# Minibinder design against a cyanobacterial anti-sigma regulatory factor

The target was an anti-sigma regulatory factor, a serine/threonine protein kinase from Cyanophyceae.

Target sequence: MKVLKKIQIKAPSTLKALDEVLLQFNQICRNYLSYQIWLQCQLALAEGFTNAVRHAHRNLSEEFTIEIEAILAQDTLEIRIWDWGEGFDLQAFINELENNKGSWLGNGRGIAILTKISDHLAYYPTDDGRNCLLIVKQLSQQT

Starting binder sequence: MKEIKLSDETIRQLRKVAEKAGESSEGVQPLELAGIKFSVDFDKKTAKTDEDIERLLLTLIALFIAVLAN

Folding the sequences together gives this model.
Amino acid sequence: MKVLKKIQIKAPSTLKALDEVLLQFNQICRNYLSYQIWLQCQLALAEGFTNAVRHAHRNLSEEFTIEIEAILAQDTLEIRIWDWGEGFDLQAFINELENNKGSWLGNGRGIAILTKISDHLAYYPTDDGRNCLLIVKQLSQQT
Amino acid sequence: MKEIKLSDETIRQLRKVAEKAGESSEGVQPLELAGIKFSVDFDKKTAKTDEDIERLLLTLIALFIAVLAN
Repeated sequence: MKVLKKIQIKAPSTLKALDEVLLQFNQICRNYLSYQIWLQCQLALAEGFTNAVRHAHRNLSEEFTIEIEAILAQDTLEIRIWDWGEGFDLQAFINELENNKGSWLGNGRGIAILTKISDHLAYYPTDDGRNCLLIVKQLSQQT
Repeated sequence: MKEIKLSDETIRQLRKVAEKAGESSEGVQPLELAGIKFSVDFDKKTAKTDEDIERLLLTLIALFIAVLAN
């Protein structure tokens, strides 16, 4: 995979930081994305970041930074968001959402949105004591 | 709680999203986007949140509509 652009952002764990996160992402990636994919990636980044702030870091101070990496390649965009929380079983949570018919406007919809708009979604512990949310978008329309 | 005015177009698009989800688009409805809880009053065309994040909330609503209303 040839990397065209790489963004690394370290943000404080606060909702107020999301505006800057989106700005930095857009400064580098906007011109490489179709309009619809760009909107989806912004929403995915917003959902992933605020999940780290509000859920994963619920018992942590702002000084526990959230690290974000976006790797833009020819046919893919990979967004990684690291949190310091305890983590959760993403697949089990997705299975529960699919078994419960609920509102798009209700609780837990951030993960449902991520599942809907991501071509690949994973959440796993990393060796440094963090957890990583991986969001992958295919940029080509060949499938 | 801060009350934020929503445009007629924003309300119309939120109604479309609600219809796709099989949810009500009348009166005051609770919503959550990106872990931010807020409510939409479809009659007054306002949103209310307990966060001081008006610009961010409007951005999130616009993204939500753009992605899910289609």

All structures and effects described here are model predictions, and none has been tested by experiment.

1. The G35Q/L63I variant of the binder was predicted to bind the target far worse than the starting design. Binder G35, in a loop, had only grazed target E47, T50 and R54, while L63, on the second helix, lay against target L39 and Q42. The candidate could not be placed reliably on the target. Glutamine may have been too long for the loop site, or the branching of isoleucine may have suited the helix poorly. The starting design remained the running best.

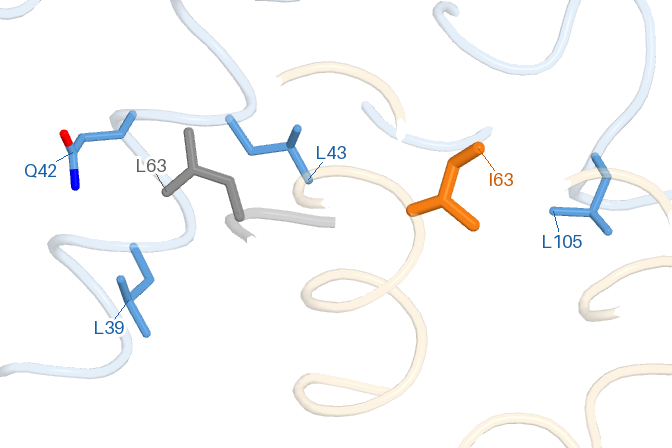
L63I laid onto the earlier pose near target L39, Q42, L43 and L105, with the old side chain gray, the new one orange and target residues blue. Dashes in these pictures mark polar contacts in a single prediction; the text counts only contacts that most of the models share.

2. Our calculations indicated that E51G/F64L/L68F strongly disfavored complex formation. Binder E51, in a loop, had formed a salt bridge with target R54. On the second helix, F64 had rested against target L105 and I113, and L68 against I113 and K116. Glycine removed the charge needed for that bridge, and the other mutations redistributed bulk over a largely hydrophobic patch. No dependable complex emerged to show which mattered, and all three were dropped.

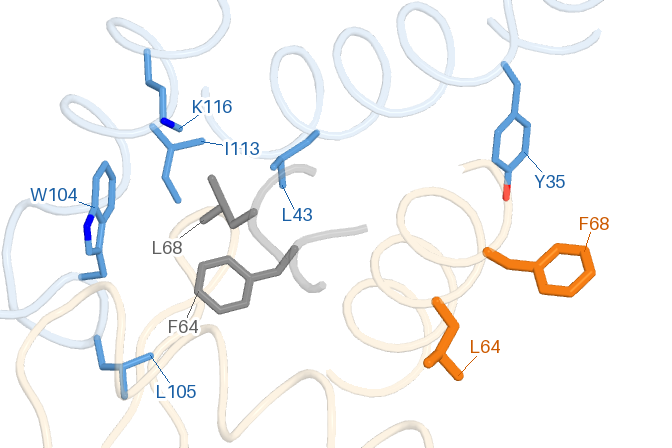
L68F and F64L laid onto the earlier pose beside target W104, L105, I113 and K116.

3. G35N/V67I was expected to weaken the complex greatly. Binder V67, on the second helix, had fitted among target L39, Q40 and L43, where an extra carbon may have been hard to accommodate. Asparagine also put an amide side chain at loop position 35, as glutamine had. The binding geometry was too uncertain to separate these possibilities, and the starting design was kept.

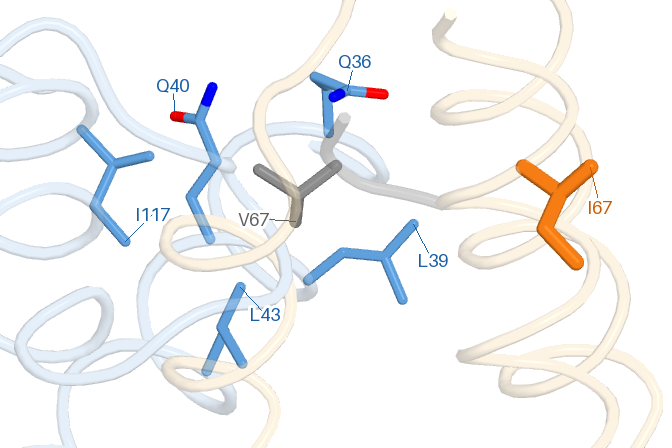
V67I laid onto the earlier pose among target L39, Q40, L43 and I117.

4. The A34M/L56H variant probably bound far worse, according to the model, and was discarded. Binder A34 had sat against target E47 and T50, hydrogen bonding to both through backbone atoms. So close an approach plausibly left little room for methionine. Binder L56, on the second helix, had met target L15 and L18, nonpolar partners less suited to histidine. Neither explanation could be checked, because the candidate had no well-defined position on the target.

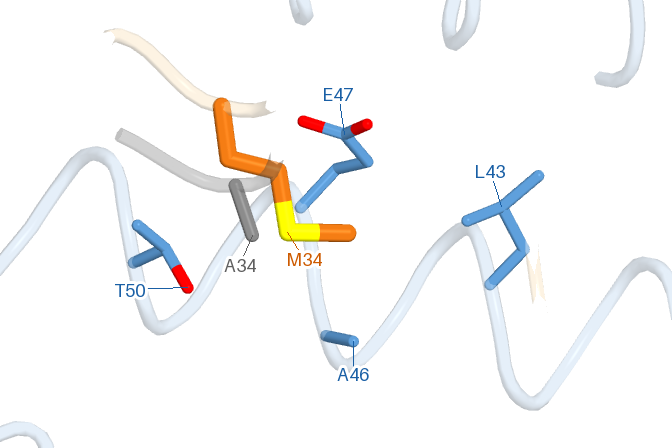
A34M with target L43, A46, E47 and T50.

5. In the calculations, E51M/A66T strongly disfavored complex formation, and it too was set aside. Methionine could not replace the salt bridge between binder E51 and target R54. Threonine introduced a polar, beta-branched side chain into the second helix, where A66 had touched target L39. No trustworthy arrangement was found. Both substitutions of E51 had now fared badly, though each came with other mutations.

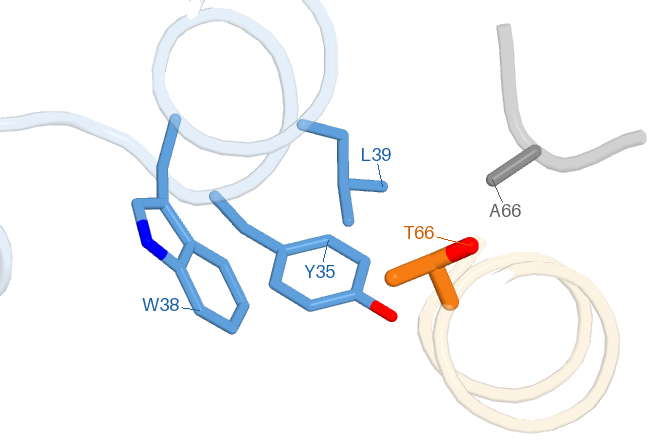
A66T laid onto the earlier pose near target Y35, W38 and L39.

6. G35S/I53N was expected to strengthen the complex. Where glycine had made only a glancing contact, binder S35 lay against target R54 and formed a backbone hydrogen bond with it. Loop residue I53 had had no consistent partner, whereas N53 hydrogen bonded to target D19. Small polar residues thus appeared to suit these charged neighbors, and serine may have fitted where the larger amides had not. Binder V17, A18 and F42 also gained contact with target W104, while A34 lost its packing against target E47. Both mutations entered the new running best, with their separate contributions unknown.

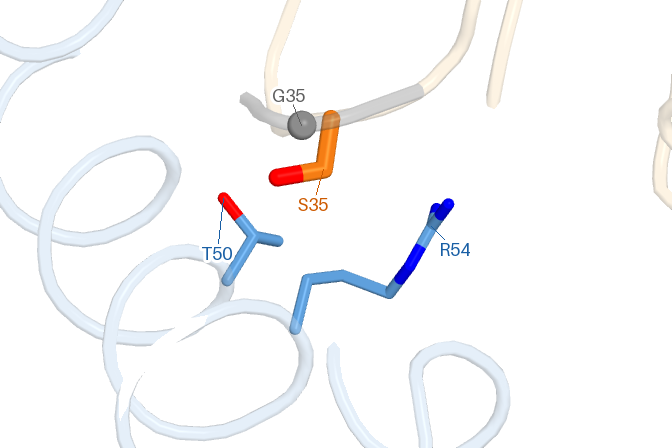
G35S with target T50 and R54.

7. The E32H/F64L variant was predicted to bind worse than the running best. On the second strand, binder E32 had scarcely reached target G106 and R109, whereas H32 met G106 and N107 and hydrogen bonded to the N107 backbone. However, F64 had by then been lying against target W104 and I113, and L64 merely brushed L105. Losing the ring's broad hydrophobic surface may have outweighed the new hydrogen bond, a reading consistent with candidate 2. Neither mutation was retained.

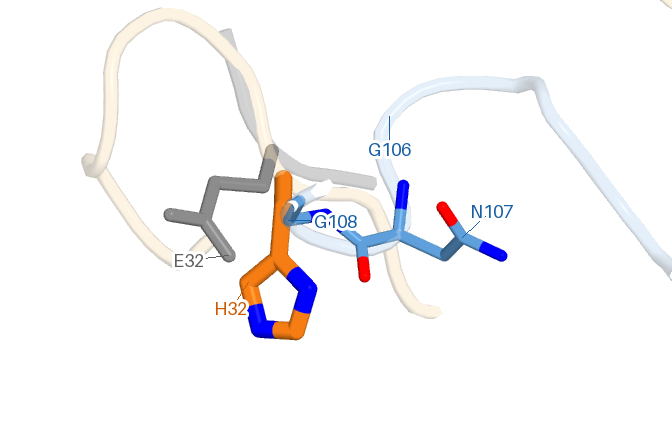
E32H with target G106, N107 and G108.

8. Our calculations indicated that V17A/P30N/E32M strongly disfavored complex formation. Binder V17, on the first helix, had contacted target W104, and P30, on the second strand, had contacted target L105. Alanine and asparagine offered less nonpolar surface to these loop residues, and replacing proline also released a backbone constraint. E32 had contributed little direct contact to lose. Weaker coverage of the target loop was a plausible cause, but the model gave no reliable complex, and the running best stood.

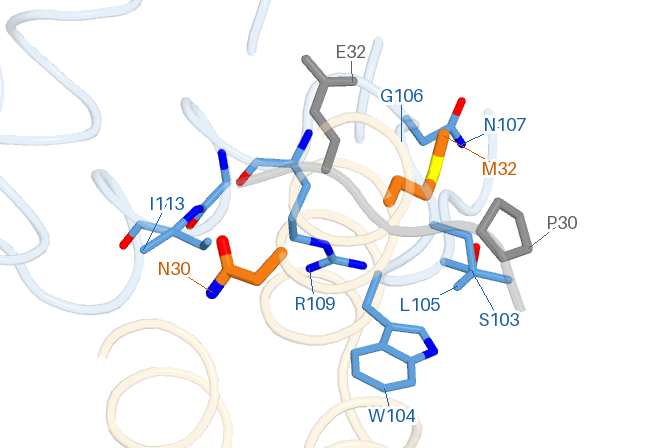
P30N and E32M laid onto the earlier pose near target W104, L105, G106 and R109.

9. L31Q/L63E/L68Y was expected to strengthen the complex. On the second strand, binder L31 had touched target W104 and L105, while Q31 instead hydrogen bonded to R109. Binder E63 kept leucine's contacts with target Q42 and L43, reached L39 and added a hydrogen bond to Q42, suggesting that this partly polar site welcomed a polar group. Binder Y68 spanned target I113 and K116, where leucine had by then touched only K116. Elsewhere, binder A34, S35 and V67 gained target A46, L15 and I117, respectively. Binder A18 and F42 lost target W104, and A34 lost its backbone hydrogen bond to target T50. The three mutations were carried forward together as the running best.

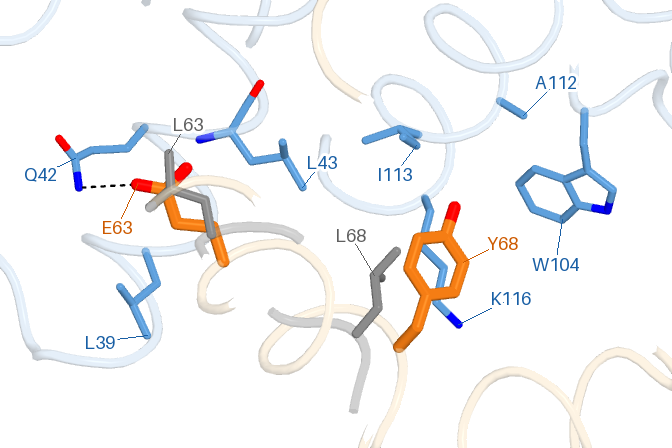
L63E and L68Y with target L39, Q42, L43, I113 and K116.

10. The E23M/V67L variant was predicted to bind far worse and was not kept. Binder E23, in a loop, had made only marginal contact with target W104, while V67 sat against target Q40 and I117. The candidate settled into no convincing binding mode. Leucine and isoleucine at 67 had now both accompanied large setbacks, which hinted at a site sized for valine, although neither was tried alone.

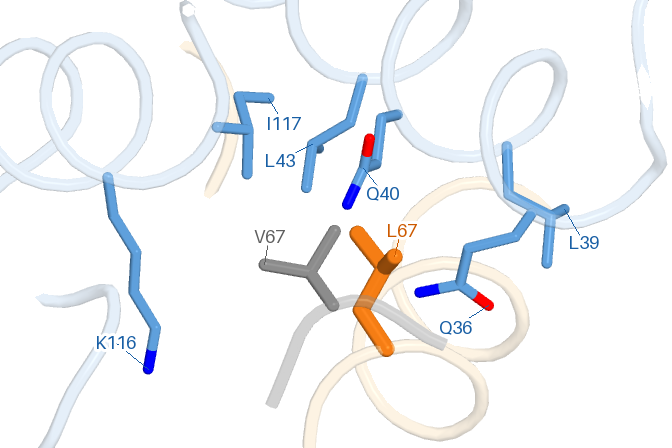
V67L with target Q40, L43, K116 and I117.

11. By our calculations, S35W/L56R/E63L strongly disfavored complex formation. Tryptophan was a very large replacement for binder S35, which lay against target L15 and R54. Arginine brought a charge to where binder L56 had met target L18, and restoring leucine at 63 removed the group that hydrogen bonded to target Q42. Any of these could have contributed, and the candidate's placement was too uncertain to say. The running best was unchanged.

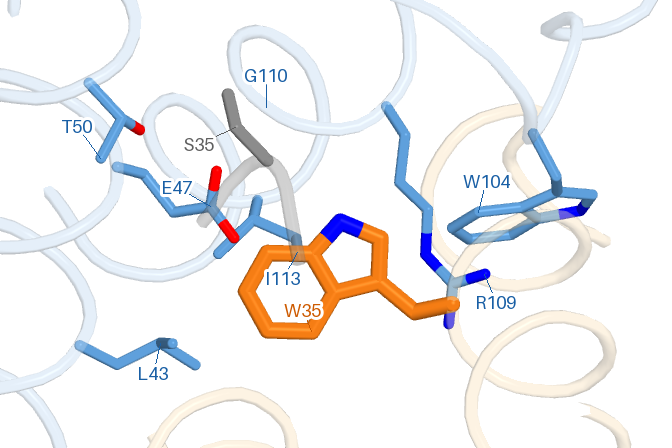
S35W laid onto the earlier pose near target E47, T50, W104 and R109.

12. E23W/E63S was expected to strengthen the complex greatly. Binder W23 lay along target G102, S103 and W104, where glutamate had only skimmed W104. Binder L14 and A18 gained contact with that target tryptophan, and S24 formed a backbone hydrogen bond to it. The broad, rigid indole may have helped enclose the target loop in a way that flexible methionine could not. Binder S63 preserved the hydrogen bond to target Q42 and the contacts with L39 and L43, and added a hydrogen bond to the L39 backbone. A charge was apparently unnecessary there. The pair became the running best, and the gain could not be divided between them.

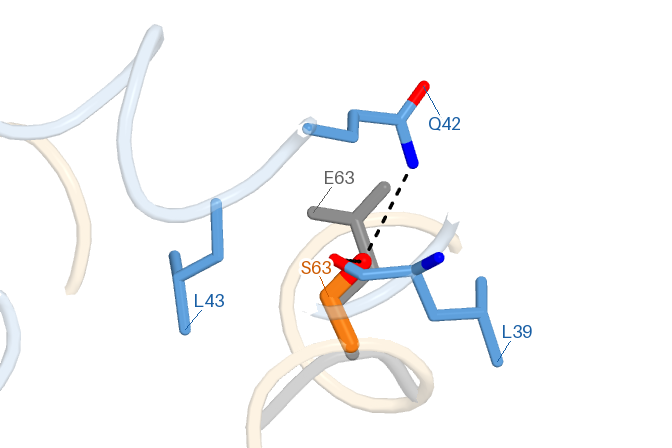
E63S with target L39, Q42 and L43.

13. The F42S/N70D variant was predicted to bind worse. Binder F42, in a loop, had regained contact with target W104 in the running best, but serine made no lasting contact, and binder L14, V17 and A18 lost W104 as well. This suggested that the phenyl ring helped organize the pocket around the tryptophan. At the binder's C terminus, D70 gave up only a faint contact with target Q36, making it the less likely cause. Both mutations were dropped.

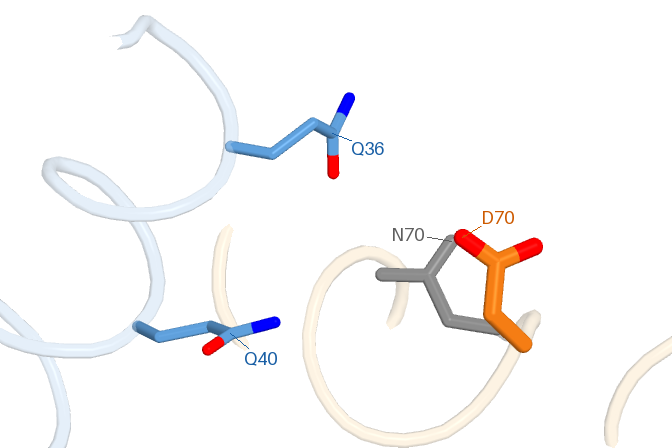
N70D with target Q36 and Q40.

14. The calculations indicated that T59E/A66I strongly disfavored complex formation, so it was not adopted. On the second helix, binder T59 had grazed target Q42, and E59 did little more with L39 and Q42. Binder I66 touched target Q36, L39 and Q40 but lacked alanine's backbone hydrogen bond to Q40. Binder S63 also lost its hydrogen bond to target Q42, and V67 its contact with Q40. A larger, branched residue at 66 may have disturbed the seating of the helix, as threonine may have earlier, although a role for E59 could not be excluded.

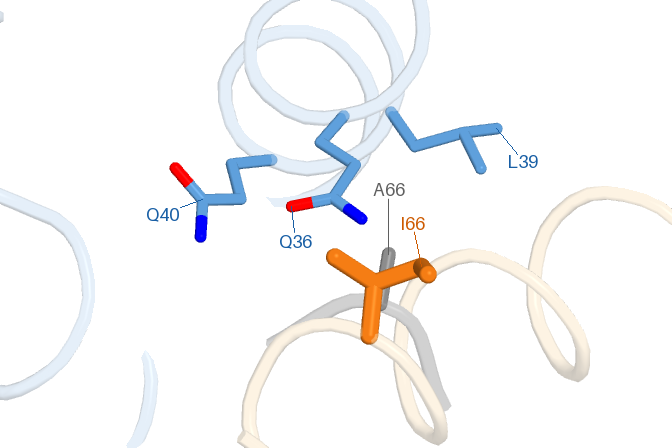
A66I with target Q36, L39 and Q40.

15. W23K/Q31D was expected to weaken the complex greatly. Binder K23 kept none of tryptophan's contacts with target G102, S103 and W104. Binder Q31 had by then been resting against W104, whereas D31 only brushed target R109 despite their opposite charges. The binder shifted on the target, L14 and A18 lost W104, and the S24 backbone hydrogen bond disappeared. Charged residues seemed poor replacements around this aromatic group, and the running best was retained.

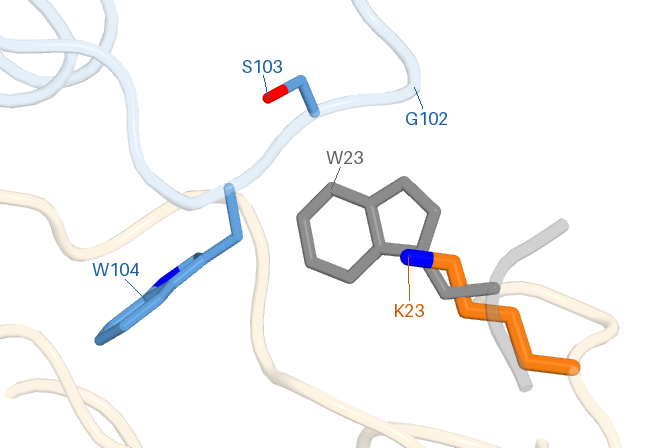
W23K with target G102, S103 and W104.

16. The Q29Y/A34R variant was predicted to bind far worse. On the second strand, binder Q29 had touched target W104, but Y29 found no stable partner, and binder L14, V17 and A18 lost W104 too. Binder R34 gave up alanine's contact with target A46, kept a backbone hydrogen bond to E47, and added one to R54 and a hydrogen bond to N107. Neighboring S35 gained contact with target A46 and hydrogen bonds to E47. These polar gains apparently did not compensate for the disrupted W104 pocket, and neither mutation was kept.

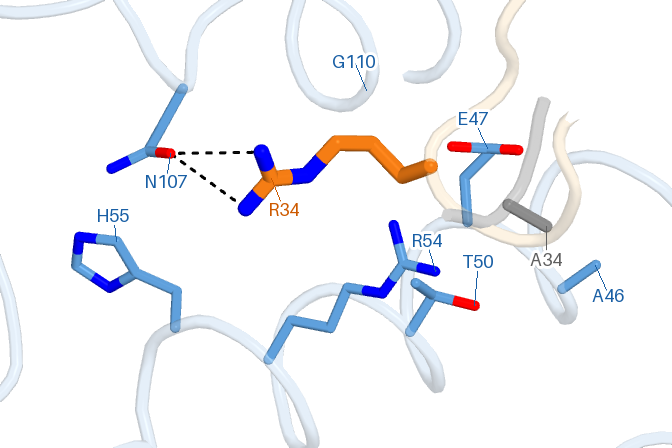
A34R with target A46, E47, R54 and N107.

The best design overall was candidate 12, carrying E23W/L31Q/G35S/I53N/L63S/L68Y. Its modelled interface was confident, and it was predicted to bind far better than the starting design.

Final binder sequence: MKEIKLSDETIRQLRKVAEKAGWSSEGVQPQELASIKFSVDFDKKTAKTDEDNERLLLTLIASFIAVYAN

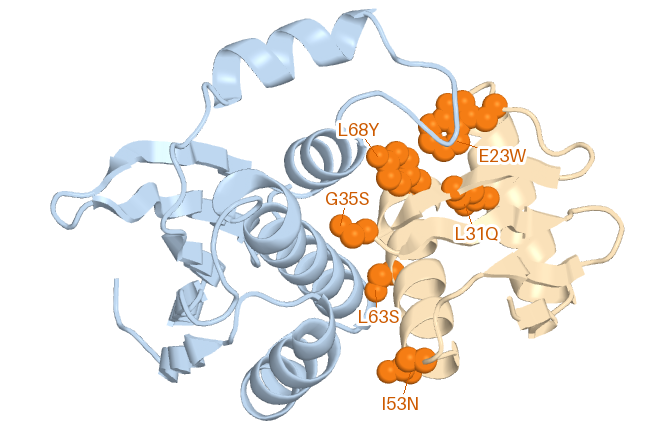
The whole final complex, with the target pale blue, the binder pale orange and side chains that differ from the start shown as orange spheres.

Because mutations always came in groups, the preferences at individual positions remained inferences. Above all, the predictions favored enclosing target W104, using nonpolar binder residues L14, V17 and A18, aromatic W23, F42 and F64, uncharged Q29 and Q31, and a backbone hydrogen bond from S24, with P30 against target L105. Along target L39 to L43, they favored a small hydrogen-bonding serine at binder position 63, alanine at 66 and valine at 67, followed by tyrosine at 68 against target I113 and K116. Near target A46, E47 and R54, they favored small residues at binder positions 34 and 35, while target D19 was served by a hydrogen bond from N53 and a salt bridge from R55. They disfavored candidates that added bulk at 34, 35, 66 or 67, replaced E51, or put polar residues at 56. They also disfavored thinning the pocket around target W104, even when new hydrogen bonds formed elsewhere.